The starting design is a 66-residue, three-helix minibinder, modelled with its first helix lying along a nucleotidyltransferase from Actinomycetota.

Target: MSSHALERRDAARLTHIVGACERIEHYCSTGRSSLDDHRTYDAVLHCLTVIGEALGALSDDAYARLGSVPANIPKAQRNLIVHEYWRVDPEIIWATVERAIPALRVDATAALGT

Starting design: SNSAYALLYYVFKVIQEDVKENKDKKSKEEIKKDKKILKKMKEILKKDPDFDKEILKRMKKLIDEI

Backbone model:
Amino acid sequence: MSSHALERRDAARLTHIVGACERIEHYCSTGRSSLDDHRTYDAVLHCLTVIGEALGALSDDAYARLGSVPANIPKAQRNLIVHEYWRVDPEIIWATVERAIPALRVDATAALGT
Amino acid sequence: SNSAYALLYYVFKVIQEDVKENKDKKSKEEIKKDKKILKKMKEILKKDPDFDKEILKRMKKLIDEI
């Protein structure tokens, strides 16, 4: 039994992160060319927005539970002006989908279980 | 929103750790490509004058450690 219960709002945010990751993985299941379809591309961008908003809203405790990402960013810095991923560089979007989204799904799922 | 910073930094860390841990399995071209992606992520965050400069220094150090 954890001595440090996960707050209800953080559990909801982590659940939203897991769901959005699963949708991205499904949308891109055939690989990089999935993003050539404009509807798929927009759906992926929406899911990335959901993930980003949920991550930014996490308490420090919940954020620290995301295994691969220590709590290196102070909460005050998590609430600053952002660049939208989809407007910056397609290479960054694909690297996010290919290399980070599966890891984030696993980390967010594990955070919910602790 | 600041939410993109958290995701972007998470992505940065995942890629950086992958390259560091698997450097012996990657070609020089793959490592160079990954470093370029990491540098682009750092530059996105650097454009915000209020973003924590100590985090930017750490990101540069992590890239240099590859």

On helix 1, the binder's Leu7 sits among target Leu48, Ile51, Leu55 and Tyr85, and its Tyr10 hydrogen-bonds to target Asp107 and the backbone of Ala103 and Leu104. Helix 2 covers the target around Glu91 and Ile92, while binder Asp18 and Asp34 form salt bridges with target Arg99. All structures here are computed predictions, and every outcome comes from scoring their interfaces, not from measurement. Each mutant is built on, and compared with, the working design, meaning the best so far.

Tyr9Glu + Tyr10Met ranks lower than the starting design. Glu9 still touches target Ile73, but Met10, with neither ring nor hydroxyl, keeps only the contact with target Val69, and the binder shifts. The lost Tyr10 hydrogen bonds are a likely cost.

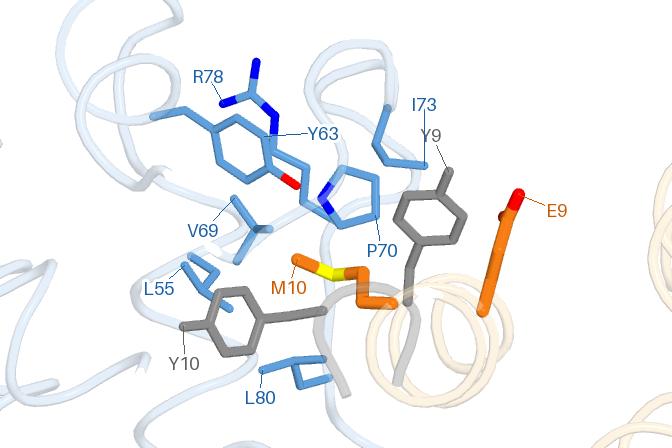
Tyr10Met and Tyr9Glu near target Val69, Pro70 and Ile73, with old side chains gray, new ones orange and target residues blue. These views use one predicted model apiece and draw its polar contacts as dashes; the text follows the consensus of the predictions, so the two can differ.

With Val11Glu + Phe51Val + Asp52Asn, the modelled interface deteriorates. Glu11 stays against target Thr96 and Ala100 and hydrogen-bonds to the threonine, while Asn52 reaches the backbone of target Asn72. Val51 loses a faint contact with target Gln77. The new bonds may not repay the cost of stripping water from a carboxylate at position 11.

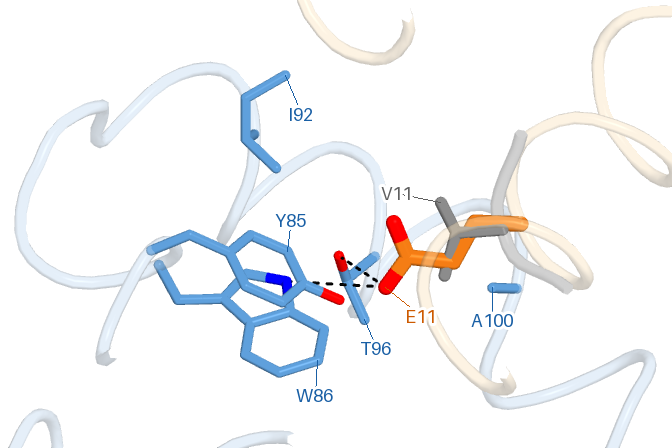
Val11Glu with target Ile92, Thr96 and Ala100.

Leu7Asn + Tyr10Phe + Asp52Asn is predicted to be very harmful. The binder shifts, and polar Asn7 gives up most of leucine's hydrophobic neighbours to bond with the backbone of target Arg78 and Asn79. Phe10 still meets target Leu104 but, lacking the hydroxyl, makes none of tyrosine's hydrogen bonds. Asn52 is peripheral, so either helix 1 change could be responsible.

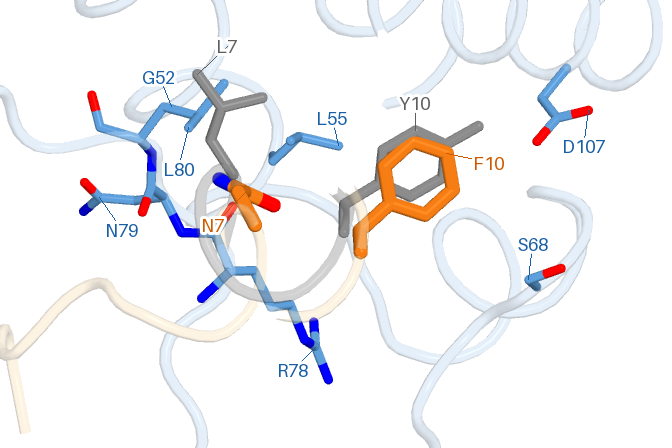
Leu7Asn and Tyr10Phe with target Leu55, Arg78, Asn79 and Asp107.

For Lys36Arg + Met41Ile, predicted affinity increases. Lys36 had no lasting contact, whereas Arg36, with its broad guanidinium group, forms a salt bridge with target Glu91. Ile41 rests on target Ile92 as methionine did, and binder Tyr10 gains contact with target Ala100. The salt bridge is a plausible but unisolated cause. Both substitutions enter the working design.

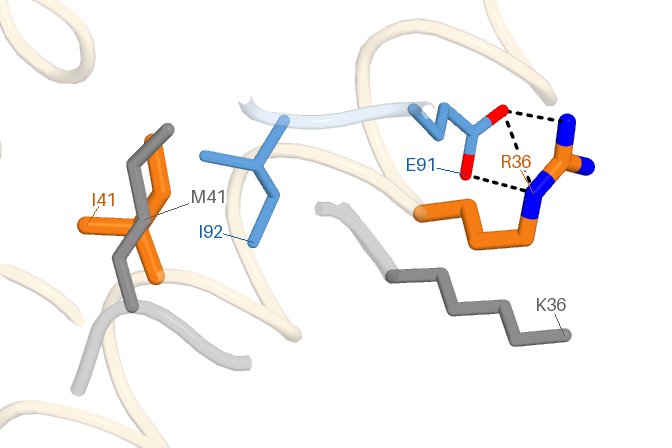
Met41Ile and Lys36Arg with target Glu91 and Ile92.

Asp18Ser + Ile41Glu is far inferior by the score, and the binder adopts a different pose. Ser18 cannot keep the salt bridge to target Arg99, and Glu41 leaves target Ile92. A charge facing that hydrophobic side chain may be what unsettles helix 2.

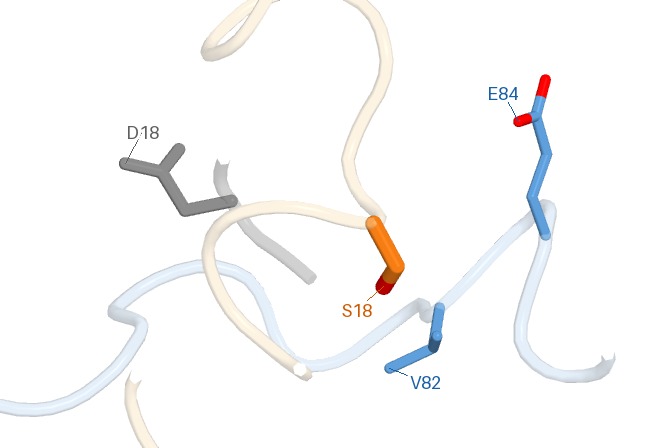
Asp18Ser with target Val82 and Glu84, the old binder overlaid on the new pose.

The mutant Ser1Ala + Glu17Leu + Asp34Tyr ranks lower. Ala1 loses serine's backbone pairing with target Asn79 and Leu80, and Leu17 finds no partner. Tyr34 replaces a salt bridge to target Arg99 with packing and hydrogen bonds, also reaching target Glu98. Binder Glu30 now pairs with Arg99 and binder Ile15 leaves it, so no single cause stands out.

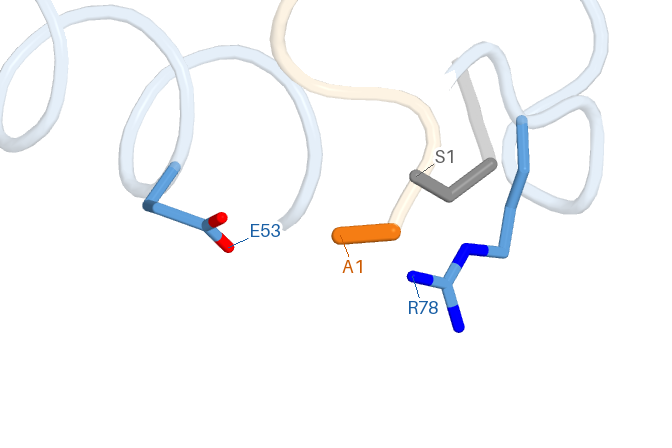
Ser1Ala with target Glu53 and Arg78, the old binder overlaid on the new pose.

Predicted affinity decreases with Lys13Gln + Ile15Glu + Lys33Arg. Gln13 gains contact with target Val69, and Arg33 only brushes target Glu91, as lysine did. Glu15 forms a salt bridge with target Arg99, but the binder shifts and its Asp34 loses the same partner. The mutant seems to trade one ion pair for another while giving up isoleucine's nonpolar contact.

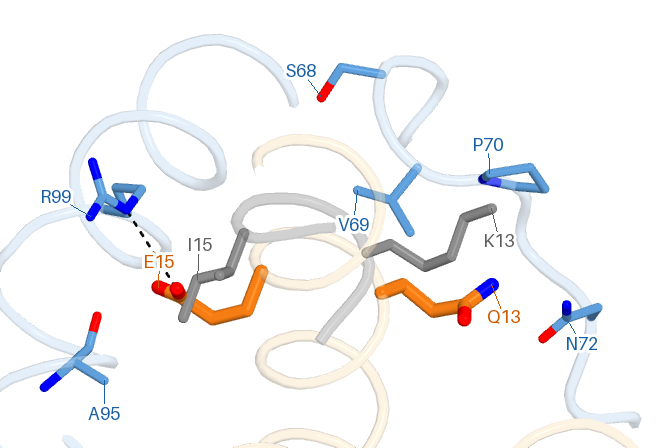
Ile15Glu and Lys13Gln with target Val69, Ala95 and Arg99.

Under Ala6Leu + Leu7Lys + Lys40Ala, the modelled interface deteriorates sharply. The bulkier Leu6 moves from target Leu55 to Ile73 and Gln77, and charged Lys7 leaves the hydrophobic patch altogether. Ala40 cannot bridge to target Asp89 and Glu91, and the shifted binder also loses its Arg36 salt bridge. Both helices probably pay.

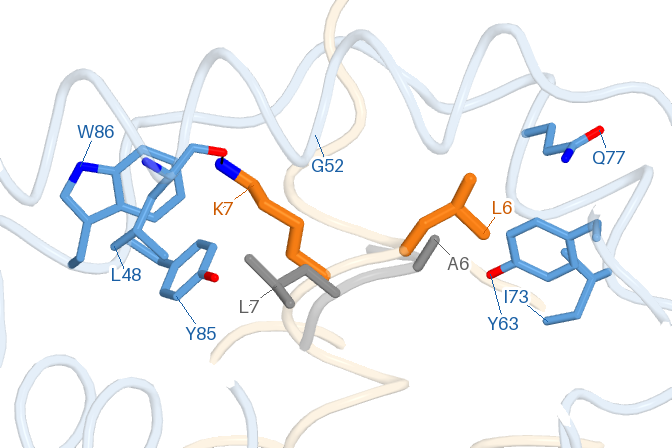
Leu7Lys and Ala6Leu with target Leu48, Ile73, Gln77 and Tyr85.

Tyr9Leu + Tyr10Leu + Asp52Lys ranks far lower. Leu9 keeps target Pro70 and adds Ile73, while Lys52 makes no lasting contact. Leu10 still touches target Ser68, Val69 and Ala100 but loses Ala103, Leu104 and the hydrogen bonds. Hydrophobicity alone appears insufficient at position 10.

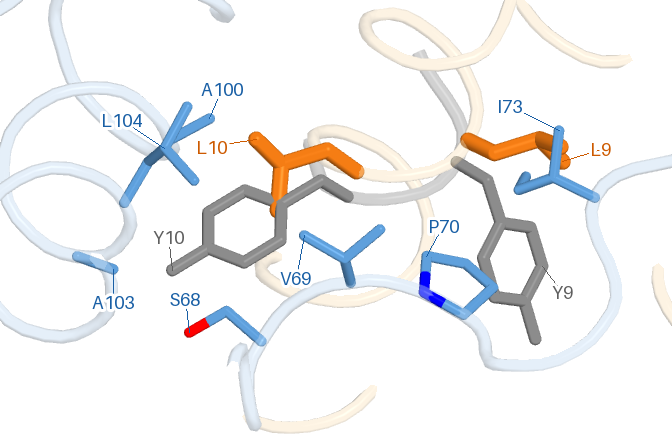
Tyr10Leu and Tyr9Leu with target Val69, Pro70, Ile73 and Leu104.

Ala4Lys + Glu17Phe + Ile41Val is predicted to be harmful. Lys4 merely skims target Leu80, Ile81 and Tyr85, and Phe17 finds nothing to rest on. Val41, one carbon shorter than isoleucine, hardly reaches target Ile92, a small loss that the larger side chains apparently do not offset.

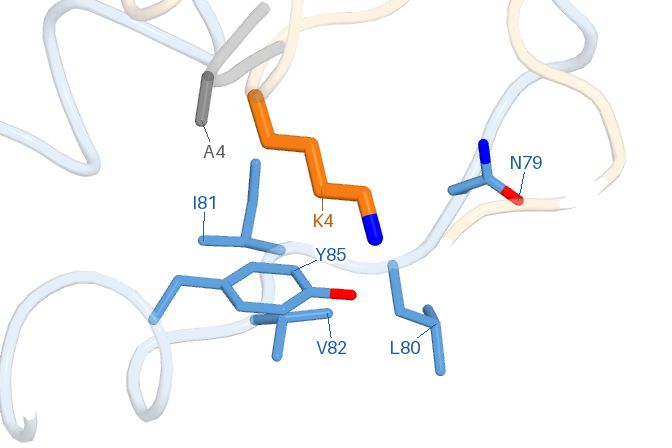
Ala4Lys with target Leu80, Ile81 and Tyr85.

Ser1Gly + Ser3Arg + Glu17Lys is superior by the score. Gly1 gives up the backbone pairing with target Asn79 and Leu80, and Lys17 has no stable partner. Ser3 lay by target Gly52 and Arg78; the long Arg3 instead forms a salt bridge with target Asp60, lies against Tyr63 and bonds to the backbone of Gly56 and Leu58. Arg3 is the likeliest contributor, and all three substitutions are carried forward.

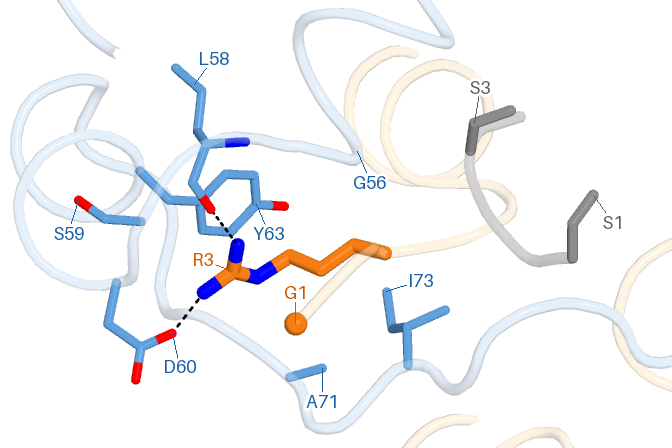
Ser3Arg and Ser1Gly with target Gly56, Leu58, Asp60 and Tyr63, the old binder overlaid on the new pose.

With Ile15Arg + Ile41Tyr + Lys47Arg, predicted affinity decreases steeply. Arg15 loses isoleucine's packing against target Arg99, perhaps through charge repulsion, and position 47 stays out of contact. Tyr41 meets target Ile92, which Ile41 only grazes in the working design, and hydrogen-bonds to Thr96. However, the binder shifts and its Arg3 loses target Asp60, so a local gain can accompany a poorer whole.

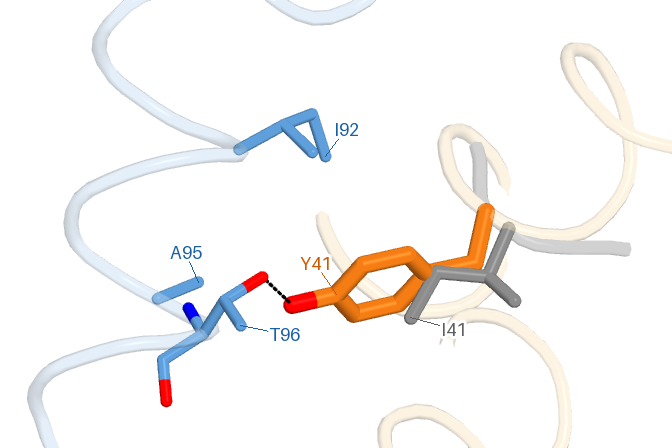
Ile41Tyr with target Ile92, Ala95 and Thr96.

Tyr10Ala + Ile37Met ranks much lower. Met37 keeps target Glu91 and exchanges Ala95 for Ile92, a modest change. Ala10 is too short to reach target Leu104 or Asp107, and as the binder shifts, its Leu7 leaves target Leu55. Removing the tyrosine probably dominates.

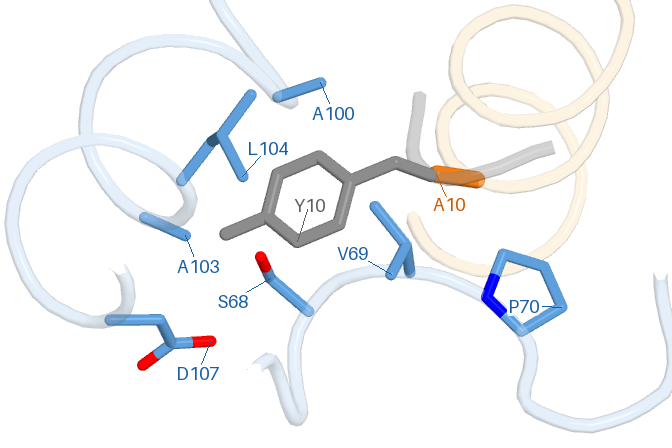
Tyr10Ala with target Ala100, Ala103, Leu104 and Asp107.

The modelled interface deteriorates greatly with Arg3Ser + Tyr10Glu + Ile37Val. Val37 keeps isoleucine's partners, but the binder shifts and Ser3 loses the salt bridge to target Asp60. Glu10 hydrogen-bonds to target Ser68 yet brings a negative charge close to Asp107, likely turning tyrosine's partner into a source of repulsion.

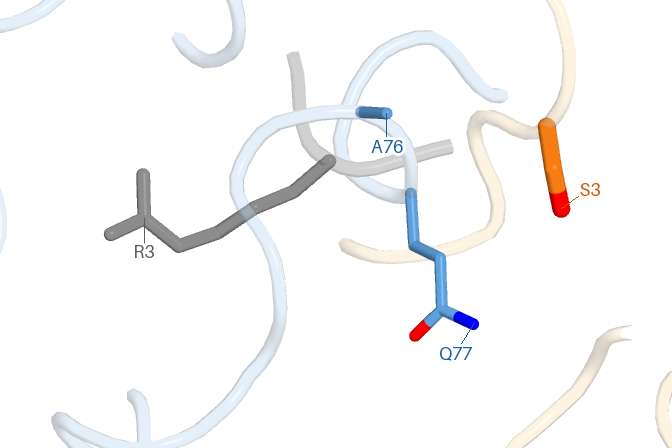
Arg3Ser with target Ala76 and Gln77, the old binder overlaid on the new pose.

Asp18Ser + Asp48Glu + Phe51Leu is predicted to be harmless but no real gain, so the working design stands. Ser18 again loses the salt bridge to target Arg99, Glu48 reaches target Val82, and Leu51 moves from target Ile73 to Leu80. In the shifted pose, binder Arg3 swaps target Asp60 for Glu53. Asp18 is thus dispensable in this setting, which points to Ile41Glu as the main problem in their earlier pairing.

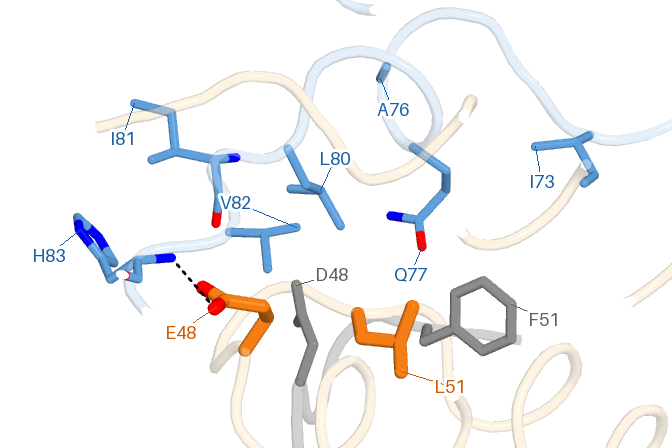
Asp48Glu and Phe51Leu with target Ile73, Leu80 and Val82.

Ala6Gly + Tyr9Phe + Val11Ser is inferior by the score. Phe9 keeps target Ile73, but Gly6 largely loses target Leu55 and Tyr63, and Ser11 trades nonpolar packing for a hydrogen bond to target Thr96. The binder shifts, parting its Arg3 from target Asp60. Glycine may also destabilize helix 1.

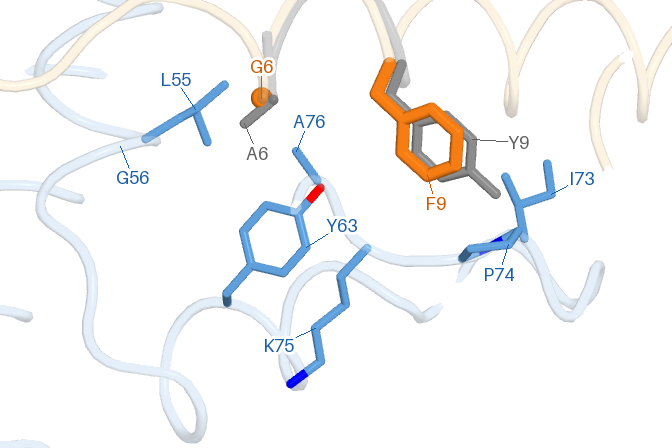
Ala6Gly and Tyr9Phe with target Leu55, Tyr63 and Ile73.

For Arg3Met + Leu7Phe + Lys33Glu, predicted affinity decreases. Phe7 spreads across the hydrophobic patch, reaching target Thr96 and Leu104, and the binder shifts. Met3 loses arginine's polar contacts, while Glu33 places a like charge near target Glu91. These losses could mask any benefit from the ring.

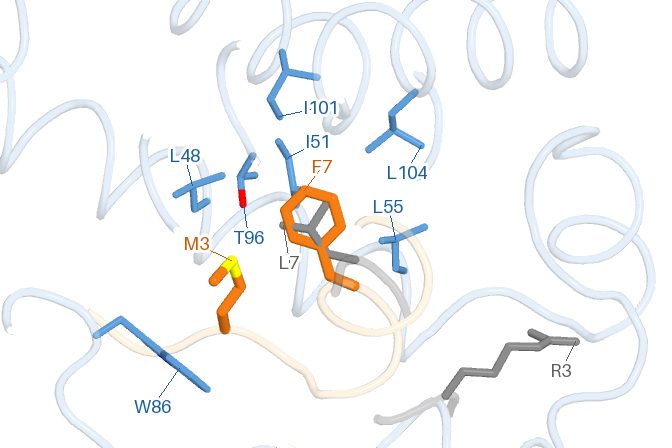
Leu7Phe and Arg3Met with target Leu48, Ile51, Leu55 and Leu104.

With Ala4Leu + Val11Ala + Lys13Gln, the modelled interface improves. Leu4 lies against target Val82 and Tyr85, where alanine had little contact. Gln13, replacing a largely idle lysine, touches target Val69 and hydrogen-bonds to Asn72 and the Pro70 backbone. Ala11 loosens its hold on target Thr96 and Ala100, perhaps letting the helix resettle, and binder Arg3 switches to target Glu53. Lys13Gln also appeared in a lower-ranking mutant, so context matters. All three join the working design.

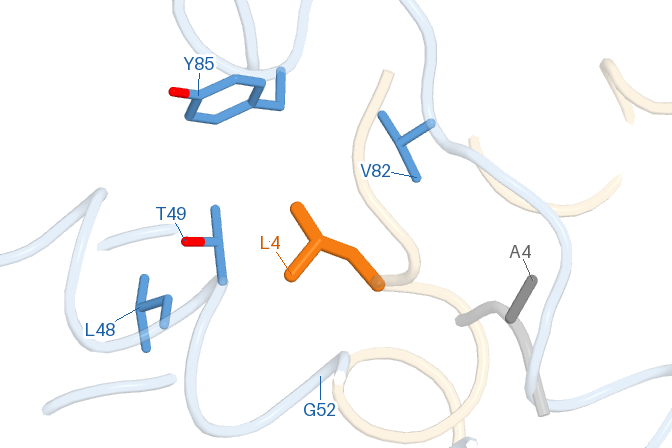
Ala4Leu with target Val82 and Tyr85, the old binder overlaid on the new pose.

Arg3Ser + Leu4Ala + Gln13Met ranks lower. Ser3 bonds to the backbone of target Arg78 but loses the Glu53 salt bridge, and Ala4 keeps target Val82 while losing Tyr85. Met13 touches target Val69 and Pro70 without glutamine's hydrogen bonds. The result fits a useful role for the replaced residues, though it cannot separate them.

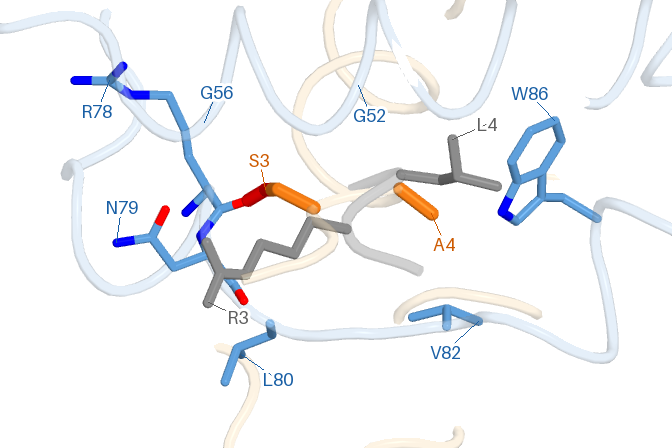
Arg3Ser and Leu4Ala with target Arg78, Asn79, Val82 and Trp86.

The best design overall therefore carries Ser1Gly + Ser3Arg + Ala4Leu + Val11Ala + Lys13Gln + Glu17Lys + Lys36Arg + Met41Ile. It ranks far higher than the start, and its interface is predicted with confidence.

Final design: GNRLYALLYYAFQVIQKDVKENKDKKSKEEIKKDKRILKKIKEILKKDPDFDKEILKRMKKLIDEI

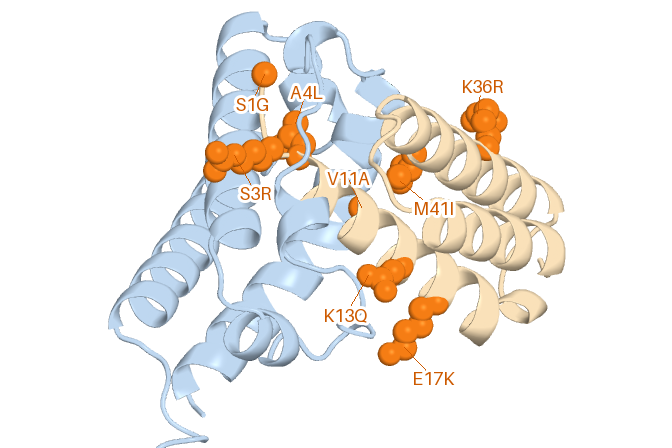
The whole final complex, with the target pale blue, the binder pale orange and side chains that differ from the start as orange spheres.

Since every substitution came with others, the preferences by position are inferences. The predictions most consistently favor tyrosine at binder position 10, with its ring against target Ala103 and Leu104 and a hydrogen bond to Asp107; every mutant replacing it ranks lower. They also favor leucine at 7 in the patch formed by target Leu48, Ile51 and Leu55, with alanine beside it at 6. Around this core, the best model has arginine at 3 reaching a target carboxylate, leucine at 4 on target Val82 and Tyr85, a small nonpolar residue at 11, and glutamine at 13 bonding to target Asn72.

Further along, the predictions favor isoleucine at 15 with acidic partners nearby for target Arg99, basic residues at 36 and 40 facing target Glu91 and Asp89, and a medium-sized hydrophobic residue at 41 on target Ile92. They disfavor polar or charged side chains at 7, 11 and 41, like charges beside target Glu91, Arg99 or Asp107, and new hydrogen bonds bought at the expense of hydrophobic packing.